The target is Prp, a cysteine protease from Bacillota that processes a ribosomal protein. The site is a mostly helical surface, rich in alanine and other nonpolar residues, with acidic side chains and a tyrosine-bearing loop alongside.

Target sequence: MIRAVFFRDGQGAITRFEITGHAGFADRGDDIVCAAVSALGQAAILGLEEVLHLVPEVELDEEGRLVCQLPGDVPADLQRAAQAILETARIGIQAIASDYDEYVRVEERSTGGR

The starting design is a 63-residue minibinder with three helices: RRPPDRDEIRRILERAARAYLAAVPVDREFIRRLRRRFESVRKPYDEAARLFLEALRRLFDER

Predicted starting complex, target first:
């Protein structure tokens, strides 16, 4: 099971996402679903870094765990664009989860538990 | 349990690429950098990453 968790602050803005679950243990079917979720997460990170020039905290381990945390100092004029990138990734991953709920689950949580 | 359908995953990734182009000011340089990032982080980049990149490039070219 792949879990994609999106953390929102009190204003409803996504501040962090985590993609966890199996990597390197997937059979052929699980590989493409896991890879699709990871590709959407990685594209979001690249958008934050290369389009908005933000410096998110990023963790990627050999098991395929991916963590992206927005910096605390996102410029106010970049907030809408950062959210558009993050919401686009969430919507794409949710579309996968909606069709493949046995393989992918999307969850949302409050940021209060950093 | 139904097995993953490659064509369904491809169509989902195409929808995601379309949404990405609407939300992110993507150019050809960005698409090249994204391809290089997938190649540098993973062995050969997998089929899903390739399908997403191909959809993104195709939809960008149609604009």
């Amino acid at each position: 099971m792949i879990r994609a968790v999106f953390f929102r602050d009190g204003q409803g803005a996504i501040t962090r996402f985590e993609i966890t679950g199996h990597a390197g243990f997937a059979d052929r079917g699980d590989d493409i679903v896991c890879a699709a979720v990871s590709a959407l997460g990685q594209a979001a990170i690249l958008g934050l870094e290369e389009v908005l020039h933000l410096v998110p905290e990023v963790e990627l381990d050999e098991e395929g765990r991916l963590v992206c945390q927005l910096p605390g100092d996102v410029p106010a004029d970049l907030q809408r664009a950062a959210q558009a990138i993050l919401e686009t990734a969430r919507i794409g991953i949710q579309a996968i989860a909606s069709d493949y709920d046995e393989y992918v689950r999307v969850e949302e949580r409050s940021t209060g538990g950093r | 349990r139904r097995p993953p359908d490659r064509d369904e995953i491809r169509r989902i990734l195409e929808r995601a690429a379309r949404a990405y182009l609407a939300a992110v000011p993507v150019d050809r340089e960005f698409i090249r950098r994204l391809r290089r990032r997938f190649e540098s982080v993973r062995k050969p980049y997998d089929e899903a990453a390739r399908l997403f990149l191909e959809a993104l490039r195709r939809l960008f070219d149609e604009r």

All structures and binding outcomes here come from computation, not experiment. Each trial makes its replacements in the running best binder, initially the starting design.

## Trial 1: R33K

Binder R33, in helix 2, forms a salt bridge with target E50. Replacing it with lysine gives a better predicted binder, which becomes the running best. K33 keeps the bridge and also packs against E50, so lysine may fit this glutamate more closely.

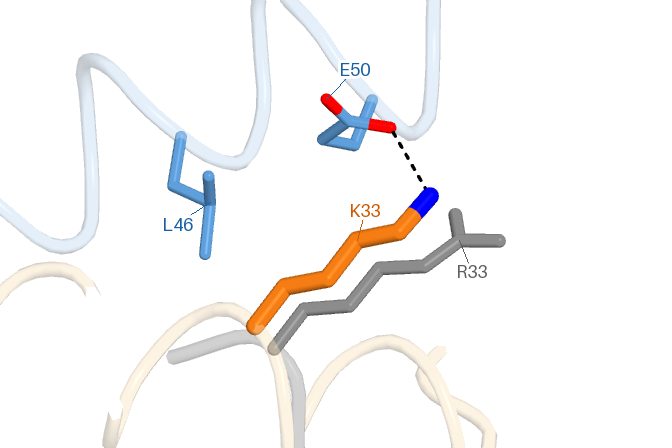
R33K beside target L46 and E50, with the old side chain gray, the new one orange and target residues blue. Throughout, dashed lines are the polar contacts of just the one model drawn; the text follows the consensus of the predictions, so the two can differ.

## Trial 2: R1S

R1 begins the binder's N-terminal loop and rests against target E102. With serine there, the design is a poorer predicted binder. S1 hydrogen-bonds to target D101 and the E102 backbone, but binder P4 and I12 lose contact with target D30 and D99, respectively. The new bonds may not repay the lost packing and the loss of positive charge near acidic residues.

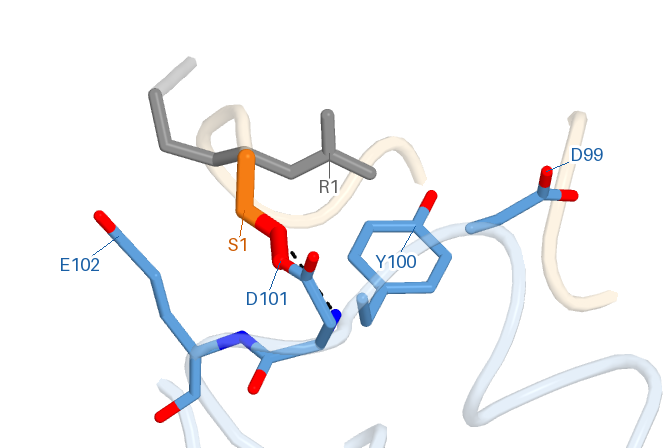
R1S with target D99, Y100, D101 and E102, the old binder laid onto the new pose.

## Trial 3: R28E

Binder R28, in helix 2, has no stable contact with the target. The glutamate variant is a much poorer predicted binder. E28 makes no lasting contact either, so contacts do not explain the result; reversing a charge may be costly against an acidic target.

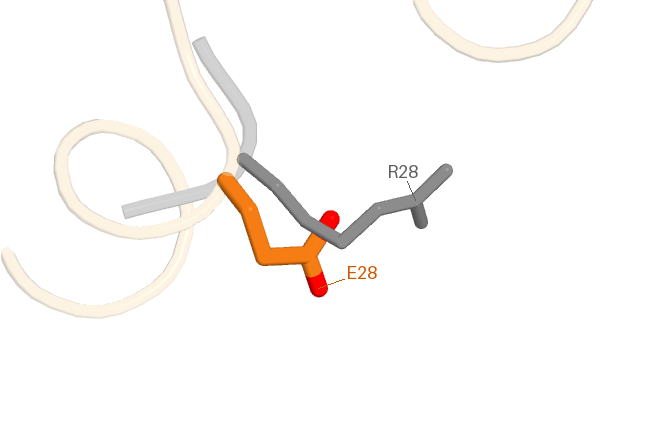
R28E, with no target residue close enough to draw.

## Trial 4: R2P

In the running best, binder loop residue R2 only grazes target Y103. Proline makes the design a much poorer predicted binder. P2 brushes target Y100 and Y103, and its neighbors gain contacts with Y103, but binder P4 loses packing and D5 loses its backbone hydrogen bond to Y100. Proline's rigidity probably reshapes the loop.

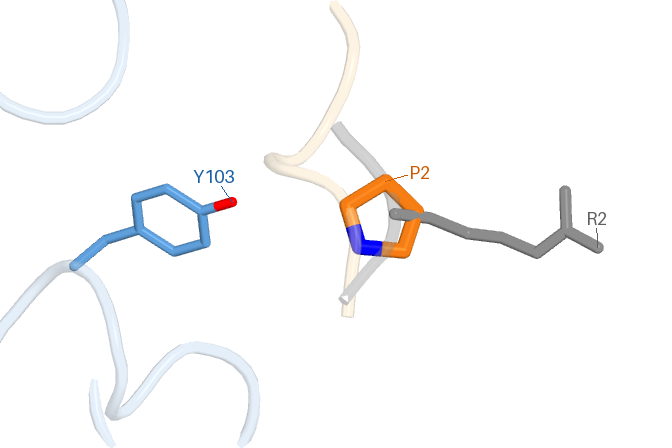
R2P beside target Y103.

## Trial 5: D5E

Binder D5, just before helix 1, hydrogen-bonds through its backbone to target Y100. Lengthening it to glutamate yields a much poorer predicted binder. E5 loses that bond and hardly meets Y100. Since the charge is unchanged, the shorter aspartate may be what holds the backbone in position.

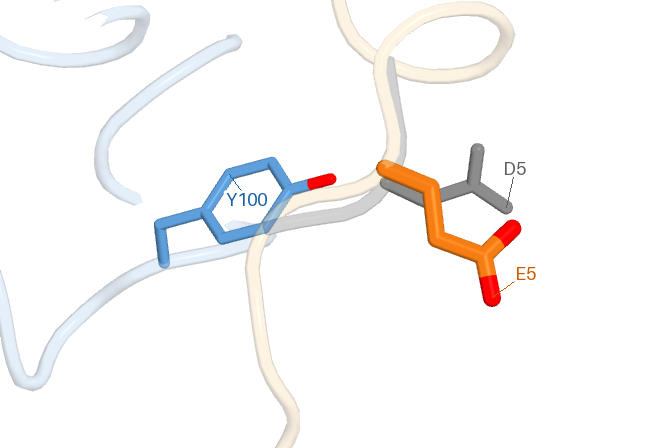
D5E beside target Y100.

## Trial 6: Y45I

Y45 lies in the loop between binder helices 2 and 3, without a persistent target contact. The isoleucine variant is a much poorer predicted binder and cannot be placed reliably on the target. Contacts offer no explanation, though the tyrosine may support the binder's own fold.

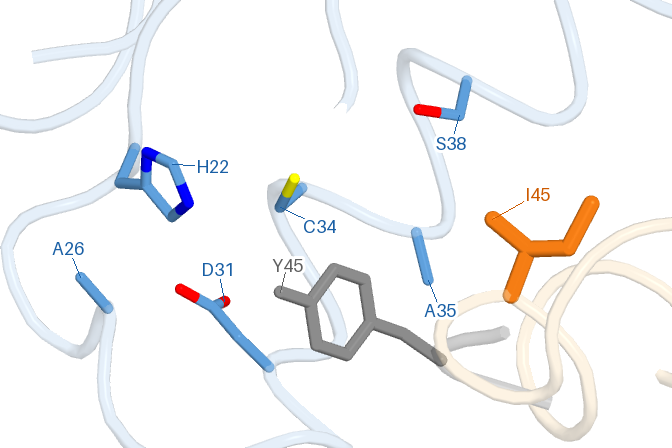
Y45I with target H22, A26, D31, C34, A35 and S38.

## Trial 7: L21I and R42L

Neither binder L21, in helix 1, nor R42, in the loop after helix 2, touches the target consistently. The double replacement is a better predicted binder, and both changes carry forward. I21 remains out of steady contact, while L42 settles against target S38 and A39, and binder V41 gains contact with target Q42. Leucine plausibly suits those small side chains better than charged arginine does, but neither replacement is tested alone.

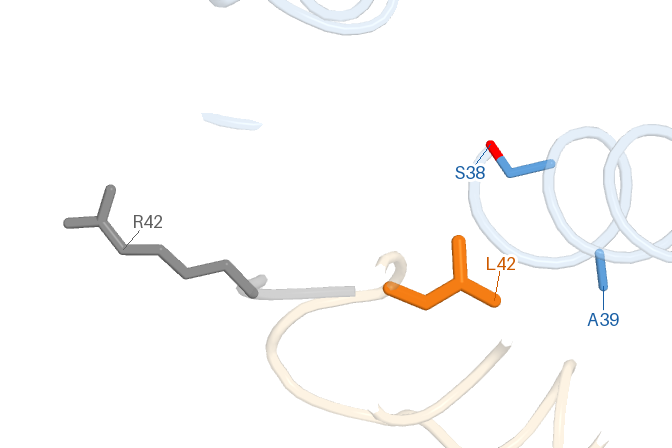
R42L with target S38 and A39, the old binder laid onto the new pose.

## Trial 8: R2P and Y20L

Binder R2 now lies against target Y100 and hydrogen-bonds to the D99 backbone and, through its own backbone, to Y103. Binder Y20, in helix 1, contacts target A43 and T88 and hydrogen-bonds to the A43 backbone. Replacing both produces a much poorer predicted binder. P2 has no stable contact, and L20 only skims A43 and T88. Either loss could contribute.

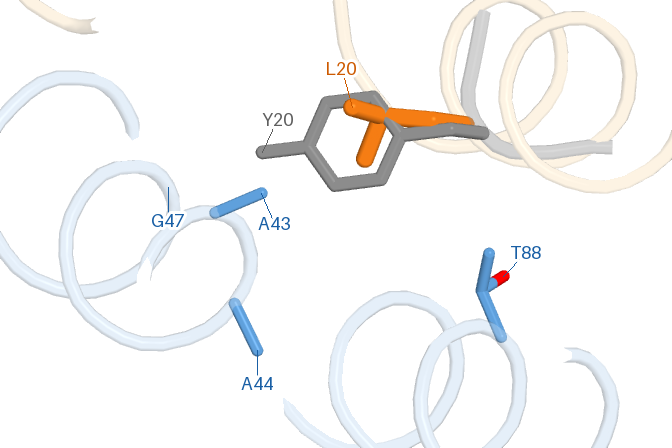
Y20L with target A43, A44, G47 and T88.

## Trial 9: R1S

In the current running best, binder R1 touches both E102 and Y103 of the target. Serine again gives a poorer predicted binder. S1 hydrogen-bonds to E102 but gives up the packing, and binder R2 loses contact with target Y100. A long, positive side chain seems to suit this acidic loop better.

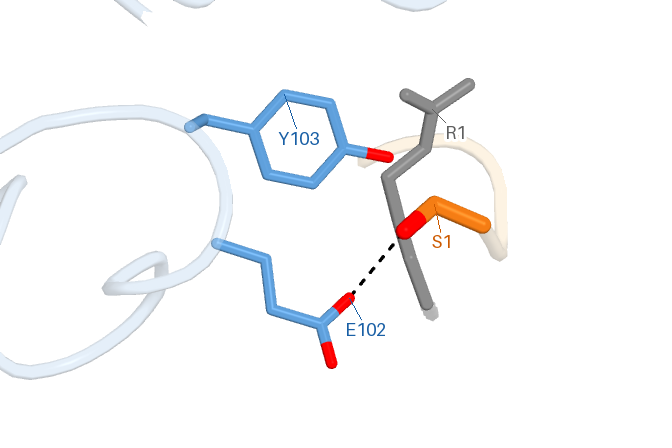
R1S beside target E102 and Y103.

## Trial 10: E8N

Binder E8, in helix 1, hydrogen-bonds to target Y100. The asparagine variant is a comparable predicted binder, so the running best keeps E8. N8 bonds to both D99 and Y100, while binder P4 loses target I32 and binder R37 loses its hydrogen bond to target Q42. Gains and losses may cancel.

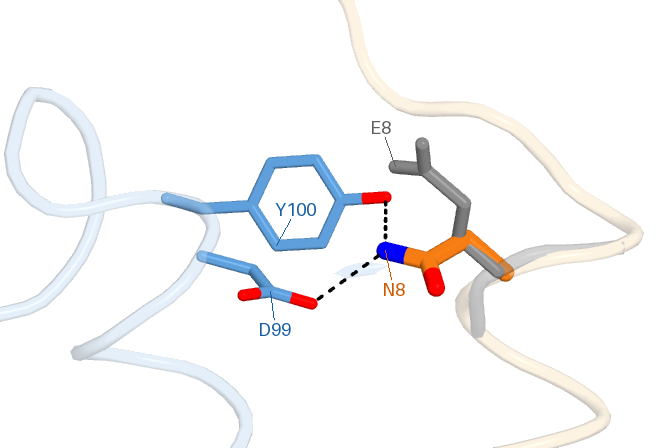
E8N beside target D99 and Y100.

## Trial 11: A19G

A19, in binder helix 1, makes only glancing contact with target T88. Removing its methyl group leaves a poorer predicted binder. G19 meets T88 just as lightly, so the cost may come from glycine's tendency to destabilize helices.

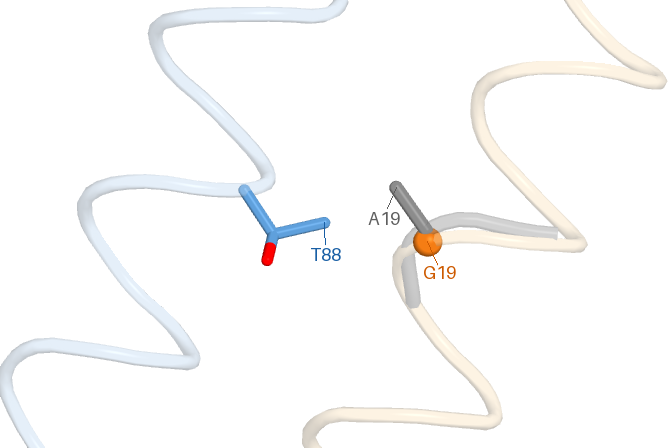
A19G beside target T88.

## Trial 12: P4E

Binder loop residue P4 nestles against target I32, V33 and Y103. With glutamate, the design is a poorer predicted binder. E4 holds none of these contacts, and binder R1 and R2 lose interactions too, although D5 and R6 gain some. A charged, flexible side chain probably fits this largely nonpolar patch less well than proline's ring.

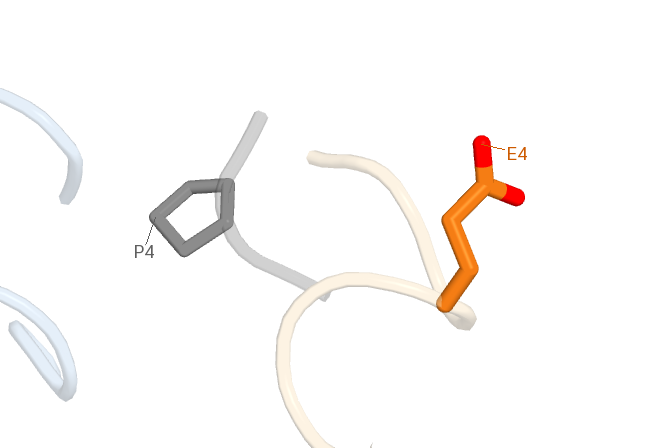
P4E, the old binder laid onto the new pose, with no target residue close enough to draw.

## Trial 13: R2N

Asparagine replaces binder R2, which engages target D99, Y100 and Y103. The result is a much poorer predicted binder. N2 merely brushes Y103, and binder R1 loses its packing against target E102 and Y103. Since asparagine lacks proline's backbone restrictions, arginine's reach and charge likely matter in themselves.

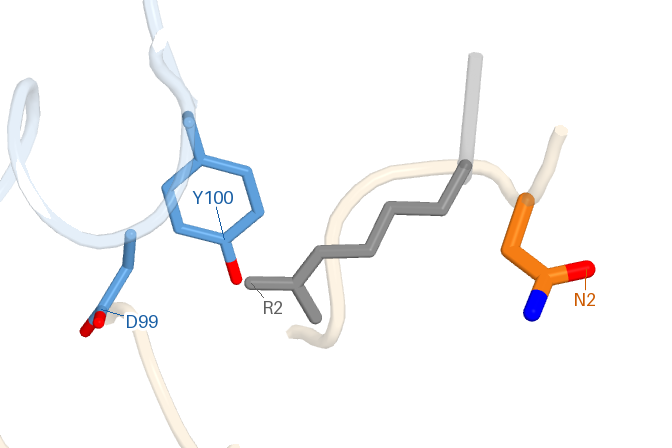
R2N beside target D99 and Y100.

## Trial 14: Y20D

Binder Y20 spans target A43 and T88 and bonds to the A43 backbone. Aspartate here makes a much poorer predicted binder, with no dependable placement on the target. It is probably too short to fill the space, and its charge would be costly to bury.

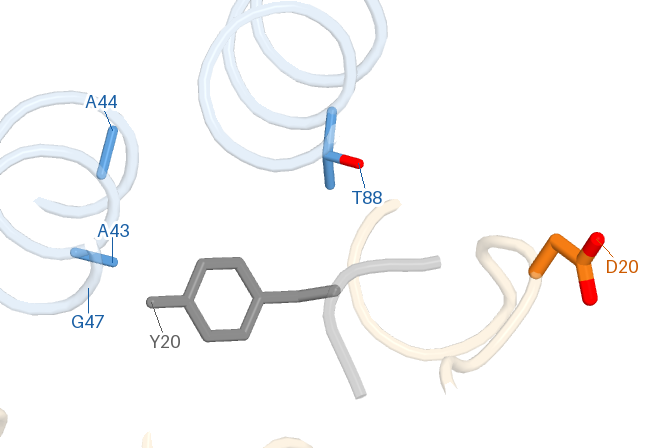
Y20D with target A43, A44, G47 and T88, the variant laid onto the earlier design's pose.

## Trial 15: F38Y

Binder F38, in helix 2, sits against target A39 and Q42. The tyrosine variant is a better predicted binder and becomes the running best. Y38 keeps both contacts and adds a hydrogen bond to the A39 backbone. The gain likely comes from a hydroxyl that reaches a partner without disturbing the ring's packing.

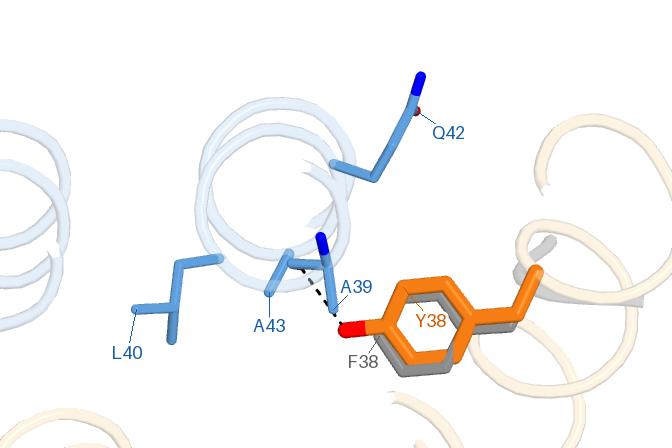
F38Y with target A39, L40, Q42 and A43.

## Trial 16: R2P

With Y38 in place, binder R2 still contacts target D99, Y100 and Y103. Proline gives a poorer predicted binder. P2 touches Y100 and Y103 only faintly, and the hydrogen bonds at this position disappear, probably because proline has neither arginine's side chain nor a backbone NH.

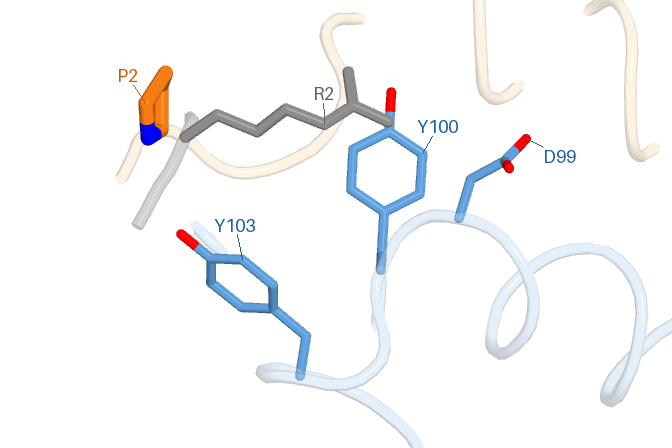
R2P with target D99, Y100 and Y103.

## Trial 17: Y20L

Binder Y20, which contacts target A43 and T88, changes to leucine, this time as a single replacement. The design is a much poorer predicted binder. L20 scarcely reaches T88 and loses A43, including the hydrogen bond. Hydrophobicity alone appears unable to substitute for tyrosine's ring and hydroxyl.

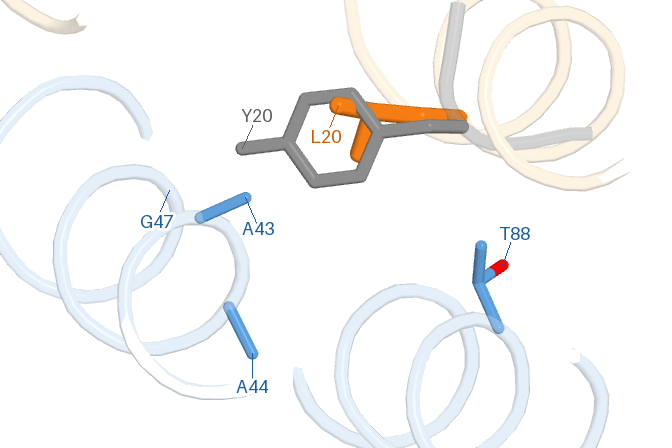
Y20L with target A43, A44, G47 and T88.

## Trial 18: E8N and A19G

In binder helix 1, E8 bonds to target Y100 but sits near the like charge of D99, while A19 grazes target T88. Together the replacements make a poorer predicted binder. N8 bonds to D99 and Y100, and G19 still grazes T88, but binder R2 loses its bond to D99 and F30 loses target E50. The earlier single replacements point to glycine as the likelier cause.

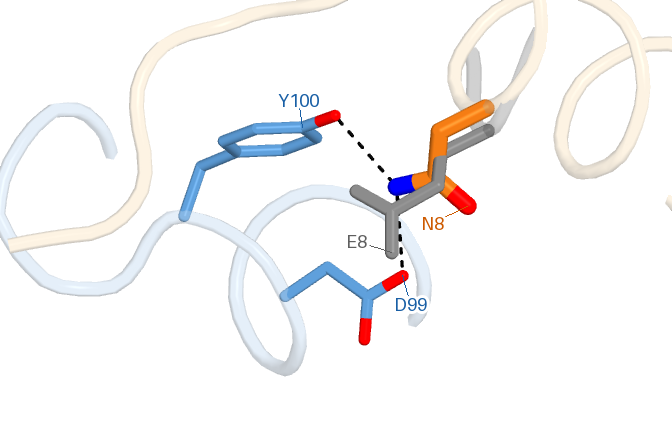
E8N beside target D99 and Y100.

## The resulting design

The overall best comes from trial 15 and carries L21I, R33K, F38Y and R42L. It is a much better predicted binder than the starting design, and its interface is modelled with confidence.

Final sequence: RRPPDRDEIRRILERAARAYIAAVPVDREFIRKLRRRYESVLKPYDEAARLFLEALRRLFDER

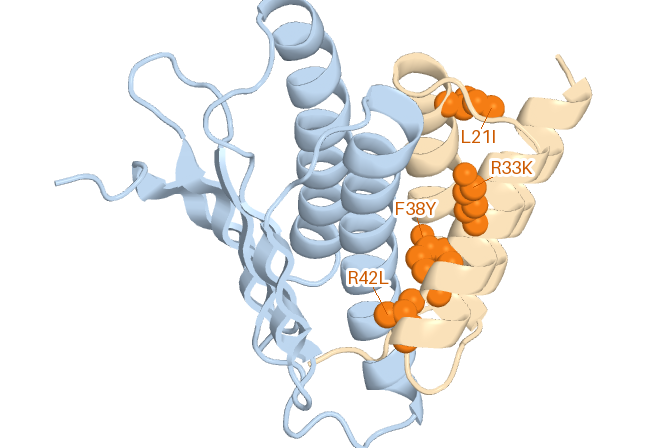
The final complex, with the target pale blue, the binder pale orange and side chains that differ from the start as orange spheres.

Against the target's helices, the predictions favor nonpolar packing combined with hydrogen bonds to the backbone. Binder Y20 and Y38 supply both, at target A43 and A39. Binder I9, I12, L13, V24, F30, L34 and F52 provide further packing, though no trial varies them, and L42 is favored together with I21. Positive side chains meet the acidic residues: binder K33, preferred over arginine, pairs with target E50, and binder R37 with target E49.

Around the target's D99 to Y103 stretch, the predictions favor keeping the binder's N-terminal loop intact, with long, positive R1 and R2, compact P4 and short D5. They disfavor shorter side chains at binder positions 1, 2 and 20, glutamate at 4 or 5, and glycine at 19. They also favor R28 over glutamate and Y45 over isoleucine, so a residue without steady target contact is not necessarily free to change.